Mutating a minibinder against a Bacillaceae deaminase

The target, a deaminase from Bacillaceae: MHTNKNNTLHAEMTAINNSAAFLQRKARECVIYTSLEPCIMCLSTIVMTNIRHIVFAVEDKYMNMKPFIDSNDYIDKRIHSYIEGILEKESFAVIQKYDERMAHMVRTGNLQ

The starting design, an 85-residue minibinder: GLRLISIDVDDDQIDVEYERDDGSTMTVIIVAERDDDGRYVDVAVIMNVPGVDLDEANKVARGIIDALLDDMRENAEEFAEALAQ

Predicted complex (target, then binder):
């Protein structure tokens, strides 16, 4: 396995790419859970893979994906569940322990 | 009920298959991203949930978070059995 120097190797991307045959048949019955709100790349990939139900623990106020979704009719129509805050405290504690700068950014929407 | 059919553990990914009481299968695909020290910093879980029962999905996600605190790779089979409860 190569050293991970690719910004596109998020857990969501790995899970989707490794499960292509399964998702070809079952994507619309699937829920994807992520500890942090999916970024621009991952959300778009989730939609194009036909997963319609998205659940996550920690909102990313810095990336601010809700206006992106709301302003794009193609994406908005293809998301049937977009649920935040599930296990938020536990997941945020993990993020904060290992990257306090990221934890600050996603919680506040600001670098500093 | 869920009856454990199989577990496949490879690097940062755990794939679990269960059989439901009606004979259908539930697949749970778990991927965790690690930092340079090998600790989990992000997780993605994909699971098929017929009828999209979000309460069931949230229960499974809770089990996964608890297992990440206990290092799921070392306890994958025990973790999969706990999710079947």
């Amino acid at each position: 396995m190569h050293t991970n120097k690719n910004n596109t190797l998020h857990a969501e991307m790995t899970a989707i790419n490794n499960s292509a045959a399964f998702l070809q048949r079952k994507a619309r019955e699937c829920v994807i859970y992520t500890s942090l709100e999916p970024c621009i790349m991952c959300l778009s990939t989730i939609v194009m893979t036909n997963i319609r139900h998205i659940v996550f623990a920690v909102e990313d106020k810095y990336m601010n994906m809700k206006p992106f979704i709301d302003s794009n009719d193609y994406i908005d129509k293809r998301i049937h569940s977009y649920i935040e805050g599930i296990l938020e405290k536990e997941s945020f504690a993990v993020i904060q322990k290992y990257d306090e700068r990221m934890a600050h950014m996603v919680r506040t929407g600001n670098l500093q | 009920g869920l009856r454990l059919i199989s577990i496949d553990v490879d690097d940062d990914q755990i794939d679990v298959e269960y059989e439901r009481d009606d004979g259908s299968t539930m697949t749970v695909i778990i991927v965790a991203e690690r930092d340079d020290d090998g600790r989990y910093v992000d997780v993605a879980v994909i699971m098929n949930v017929p009828g999209v029962d979000l309460d069931e999905a949230n229960k499974v996600a809770r089990g996964i978070i608890d297992a990440l605190l206990d290092d799921m790779r070392e306890n994958a089979e025990e973790f999969a059995e706990a999710l079947a409860q």

The binder's fourth strand pairs backbone to backbone with the target around V31, Y33 and S35. Its third and fourth strands cover the target helix carrying A11, A15 and F22, while its first helix reaches toward target L87 and V94. All structures and outcomes here are predictions, and real binding may differ. Each variant mutates the parent sequence, meaning the best binder design so far.

Problem: What do V45K and N48Q do together in the fourth strand? V45 pairs its backbone with target Y33, and N48 rests against target F22 and E29.

Solution: The pair is computed to be strongly unfavorable. K45 keeps the pairing and Q48 hydrogen-bonds to target E29, but binder D42 and V43 lose hydrogen bonds to target S35. Lysine's charge may sit poorly against target Y33, though either mutation could be responsible.

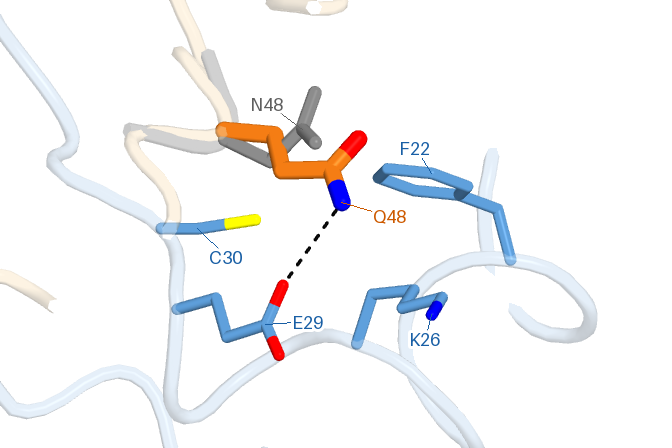
N48Q, with the old side chain gray, the new one orange, and target F22, K26, E29 and C30 blue. Throughout, dashed lines are the polar contacts of just the one model drawn; the text counts only contacts that most of the models share.

Problem: Loop residue R39 touches target Y98, and L69 in the first helix touches target V94. What follows from R39E with L69F?

Solution: Predicted binding is about the same, and the parent sequence stays. Neither new side chain holds a steady contact with the target, which suggests the old contacts contribute little here.

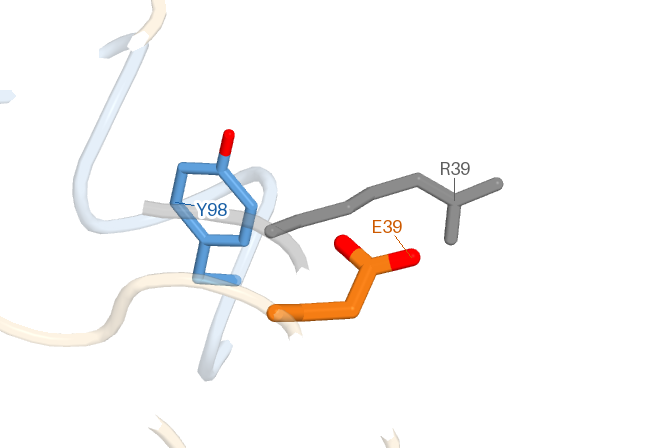
R39E beside target Y98.

Problem: A76, in the second helix, has no lasting contact with the target. How does A76I fare?

Solution: This variant is a better predicted binder and becomes the parent sequence. I76 also stays clear of the target. Elsewhere, binder N58 gains contact with target Y33 while some other contacts fade, which does not clearly explain the gain. The larger side chain might improve the binder's own packing.

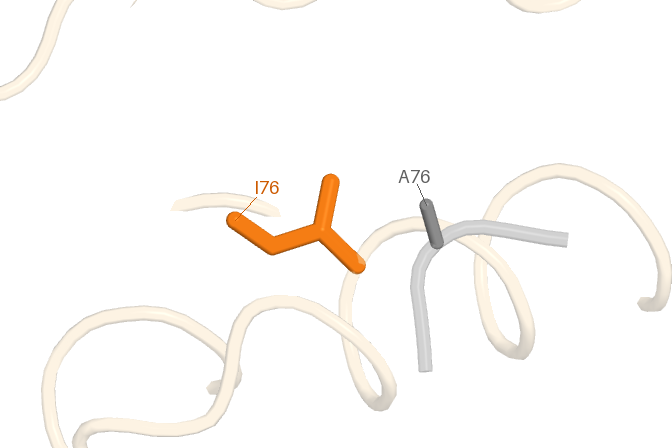
A76I, with the old binder laid onto the new pose and no target residue near enough to draw.

Problem: I29 lies in the third strand, against target F22. What happens with I29P?

Solution: The variant is far less likely to bind, by the model, which cannot place it reliably on the target. Proline lacks a backbone NH and restricts backbone shape, so it probably disrupts the strand.

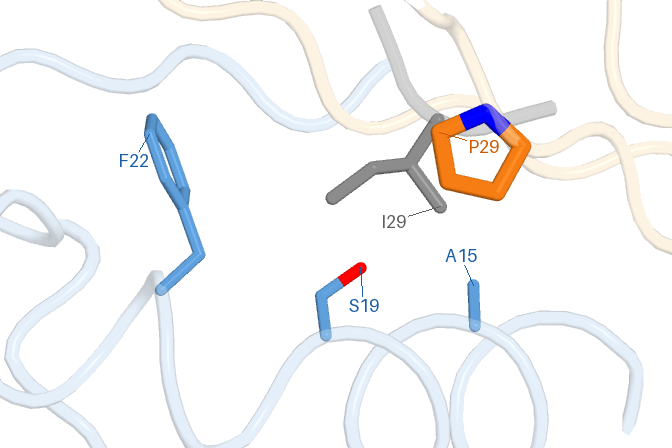
I29P near target A15, S19 and F22.

Problem: What about I46M with A57Q? I46, in the fourth strand, nestles among target A15, I16, C30 and I32. A57, in the first helix, touches target Y33 and hydrogen-bonds to it through the backbone.

Solution: The result is a much poorer predicted binder. M46 trades target C30 for L23, and Q57 meets target V31 instead of Y33. Flexible methionine may fit the hydrophobic patch less snugly, or glutamine may crowd the helix against the target.

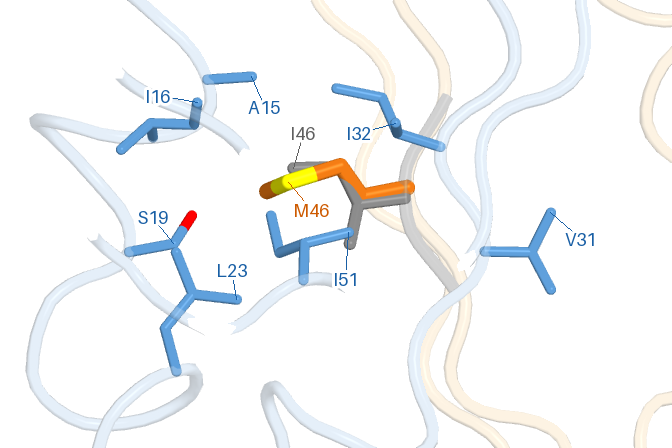
I46M among target A15, I16, L23 and I32.

Problem: N48 ends the fourth strand, touching target F22 and E29. What does N48H change?

Solution: The mutation is computed to be favorable and is carried forward. H48 keeps both neighbors, adds target K26 and C30, and hydrogen-bonds to E29. Binder G51 and V52 now engage target E29 too. A flat ring with polar nitrogens plausibly suits this partly aromatic, partly charged corner.

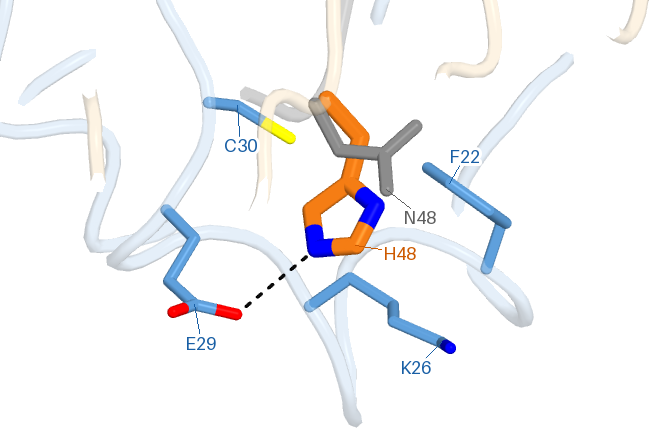
N48H with target F22, K26, E29 and C30.

Problem: V41 sits in the loop before the fourth strand, against target Y98. How does V41P compare?

Solution: It is computed to be roughly neutral, so the parent sequence stands. P41 touches target V94 as well as Y98, and binder V43 gains a backbone hydrogen bond to target S35. The loop seems to accommodate proline, although the added contacts bring no clear benefit.

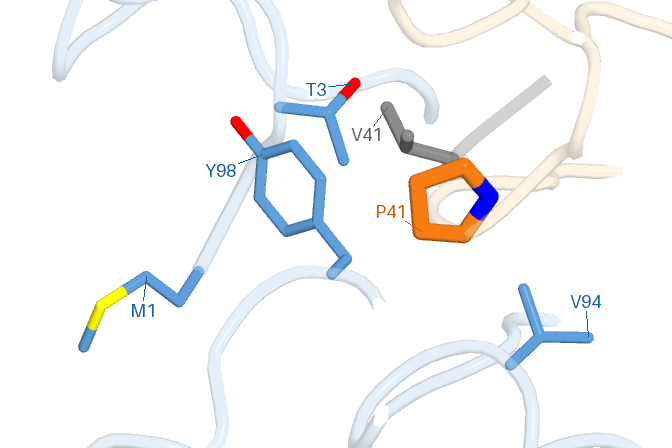
V41P near target M1, T3, V94 and Y98.

Problem: What if V41P comes with M47I? V41 touches target Y98, while M47, in the fourth strand, pairs with the backbone of target V31 and leans on Y33.

Solution: This variant is more likely to bind, by the model, and both mutations enter the parent sequence. P41 touches target M1, V94 and Y98, and I47 keeps the methionine's contacts. Since V41P alone is neutral, M47I appears to make the difference, at least alongside proline. Isoleucine branches close to the backbone and favors strands, so it may steady the paired edge.

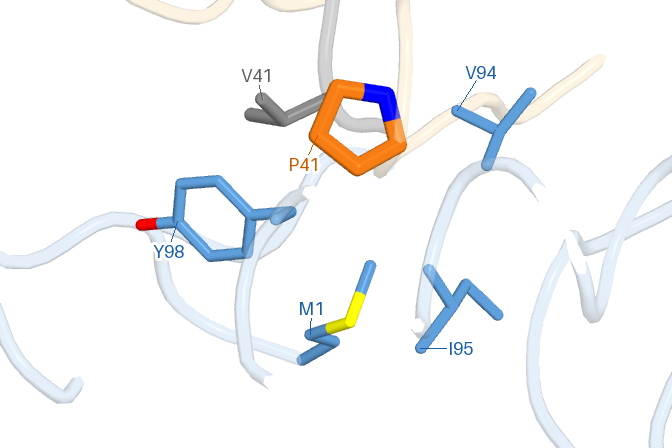
V41P with target M1, V94, I95 and Y98.

Problem: V45 pairs with and rests on target Y33, and L54 in the first helix lies against target V31. What comes of V45I with L54H?

Solution: The combination is computed to be highly unfavorable. I45 keeps the valine's contacts, but H54 leaves target V31 and hydrogen-bonds to S81, while binder I47 and A57 lose interactions with target Y33. Giving up hydrophobic contact at 54 may be costly, though V45I could contribute.

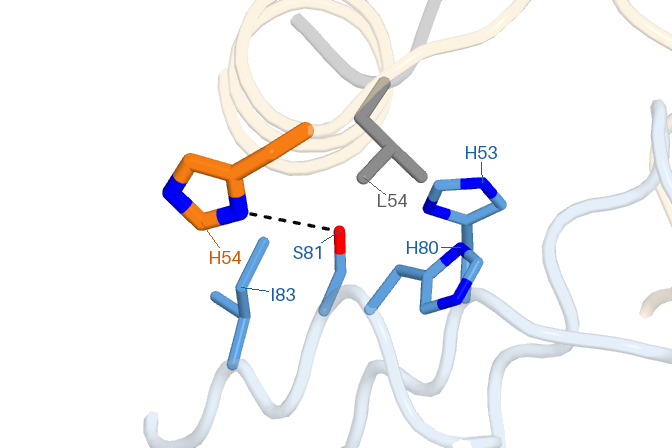
L54H, with the old binder laid onto the new pose, near target H53, H80, S81 and I83.

Problem: E33, in the third strand, touches and hydrogen-bonds to target T3. What is the effect of E33L?

Solution: The prediction hardly moves, and the mutation is not kept. L33 settles against target H10 and A11, and binder Q13 gains a hydrogen bond to target S19. The new interactions may simply offset the lost ones.

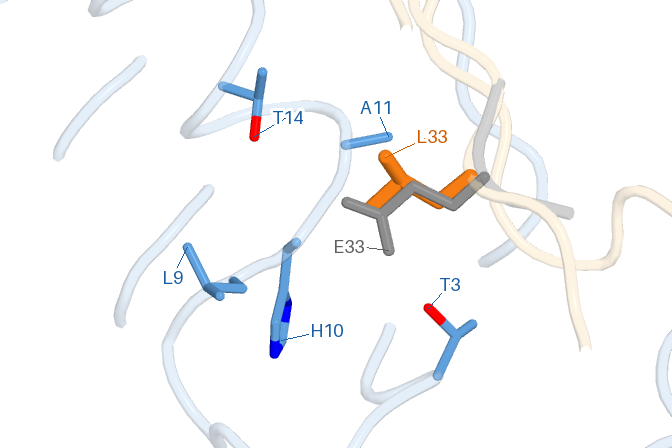
E33L near target T3, H10 and A11.

Problem: How do I47M and V49I fare together? I47 pairs with target V31 and touches Y33, while V49, in the following loop, pairs with the backbone of target E29.

Solution: They give a poorer predicted binder. Both pairings survive, but M47 leans on target V31 rather than Y33, and binder A57 and N58 lose backbone hydrogen bonds to that tyrosine. This fits a preference for isoleucine at 47, without excluding a cost from V49I.

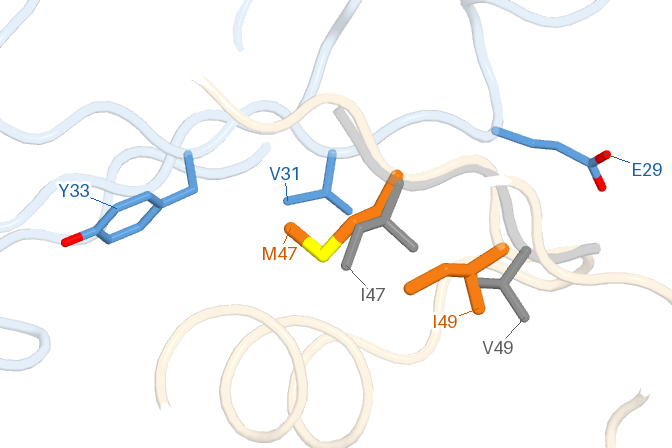
I47M and V49I beside target E29, V31 and Y33.

Problem: Loop residue P50 only grazes target E29, and L54 rests on target V31. What do P50Y and L54F do?

Solution: By the model, binding becomes far less likely. Y50 finds no stable partner. F54 retains target V31 and adds H53 and S81, yet binder G51 and A57 lose backbone hydrogen bonds to the target. Removing proline may loosen the loop, or phenylalanine may be too bulky.

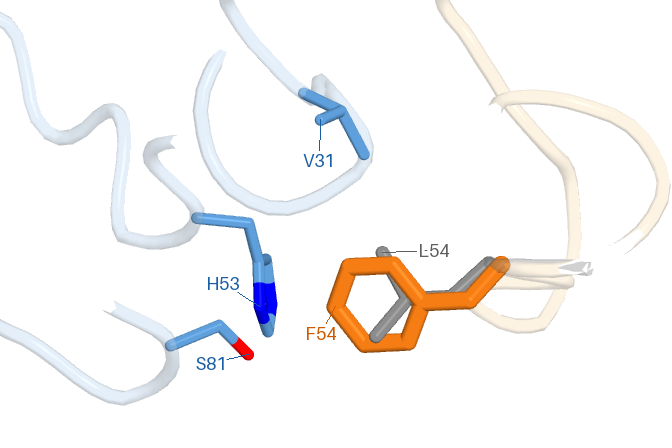
L54F with target V31, H53 and S81.

Problem: What about H48K with L54R? H48 touches target F22, K26 and C30 and hydrogen-bonds to E29, while L54 contacts target V31.

Solution: This is a far poorer predicted binder, and it shifts on the target. K48 loses target E29 despite their opposite charges, and R54 merely brushes target H53 and H80. These long, charged chains probably replace the ring and the hydrophobic contact poorly, though their effects cannot be separated.

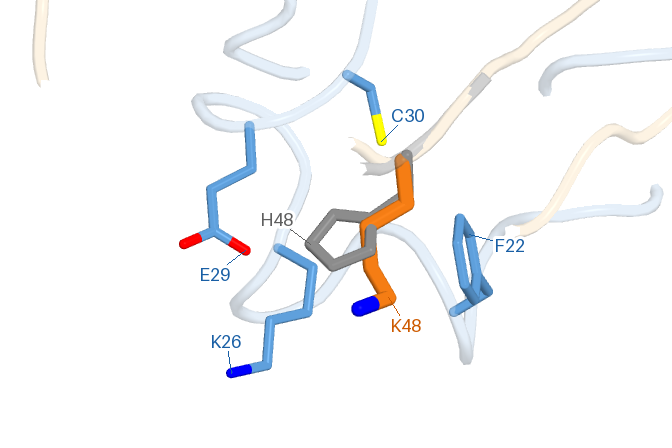
H48K beside target F22, K26, E29 and C30.

Problem: Loop residue D35 lies against target Y98, and L54 against target V31. What follows from D35P with L54K?

Solution: The pair is computed to be very unfavorable, again with a shifted pose. P35 only skims target L9, K54 makes glancing contact with target H53, H80 and S81, and binder T27 and I29 come off target F22. A constrained loop, a charge at 54, or both may unseat the binder.

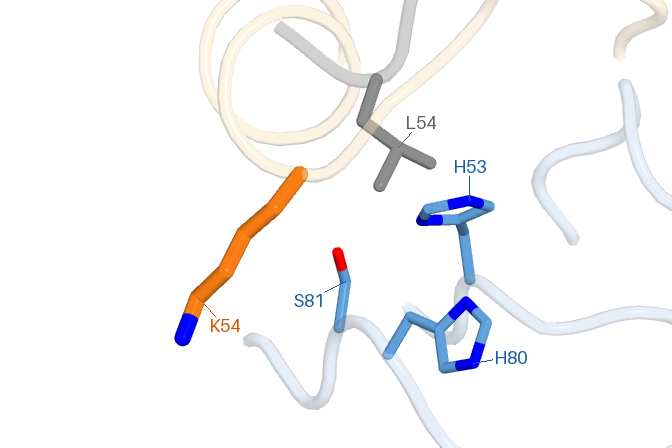
L54K, with the old binder laid onto the new pose, near target H53, H80 and S81.

Problem: L54 contacts target V31. What does L54V do on its own?

Solution: The variant is less likely to bind, by the model. V54 touches target H53 instead of V31, which binder A57 now meets. Valine is hydrophobic but shorter, so leucine's reach and shape seem to matter as well as its nonpolar character.

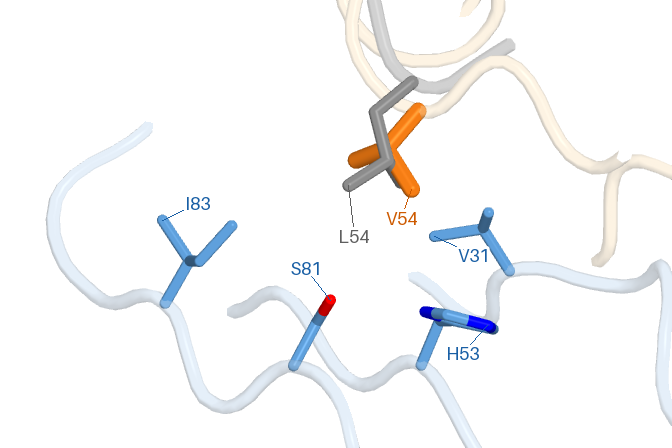
L54V near target V31, H53, S81 and I83.

Problem: R39 now touches target V94 and K97, putting its positive charge near the lysine's. How does R39W fare?

Solution: The mutation is computed to be unfavorable. W39 removes the like-charge pairing but scarcely reaches target V94. Binder Y40 and P41 gain contacts, while binder E33, D35 and V45 lose some. Since glutamate here appears tolerated alongside L69F, tryptophan's bulk rearranging the loop is a likelier cause than the lost charge.

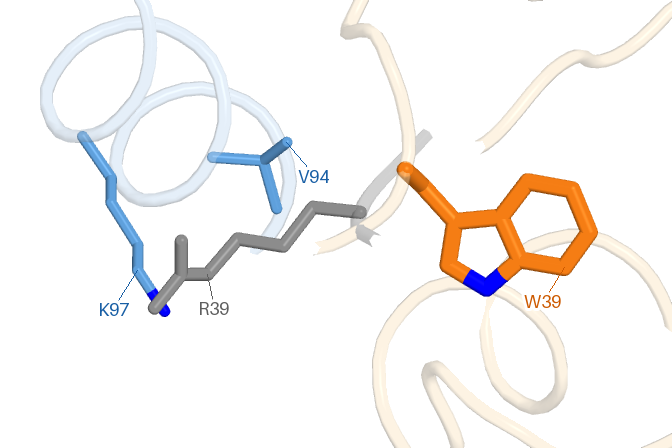
R39W beside target V94 and K97.

The best design carries V41P, M47I, N48H and A76I. It is a far better predicted binder than the start, with a confidently modelled interface.

Its sequence: GLRLISIDVDDDQIDVEYERDDGSTMTVIIVAERDDDGRYPDVAVIIHVPGVDLDEANKVARGIIDALLDDMRENIEEFAEALAQ

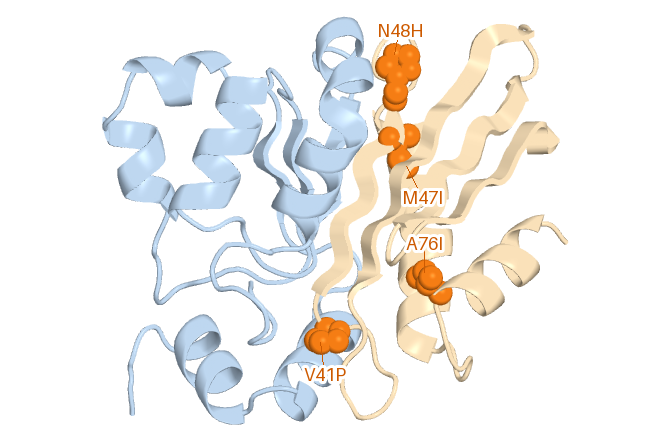
The final complex, with the target pale blue, the binder pale orange, and side chains that differ from the start as orange spheres.

For this target, the predictions favor a binder whose residues 43, 45, 47 and 49 pair with the backbone of target S35, Y33, V31 and E29. The best design uses valine or isoleucine throughout that edge, with isoleucine apparently preferred to methionine at 47. Beside it, hydrophobic binder residues I29, V31 and I46 cover the target helix around A15 and F22.

They also favor histidine at binder position 48, between target F22 and E29, and leucine at 54, against target V31, with binder A57 and N58 close enough to hydrogen-bond to target Y33. Away from the interface, isoleucine is preferred to alanine at 76. Binder positions 33 and 41 allow some latitude.

The predictions argue against proline in the binder's strand at 29, tryptophan at 39 and valine at 54. Charged or aromatic residues at 54 also look risky, although they are tried only alongside other mutations. Extra contacts alone are a weak guide, especially when they come at the cost of existing backbone hydrogen bonds.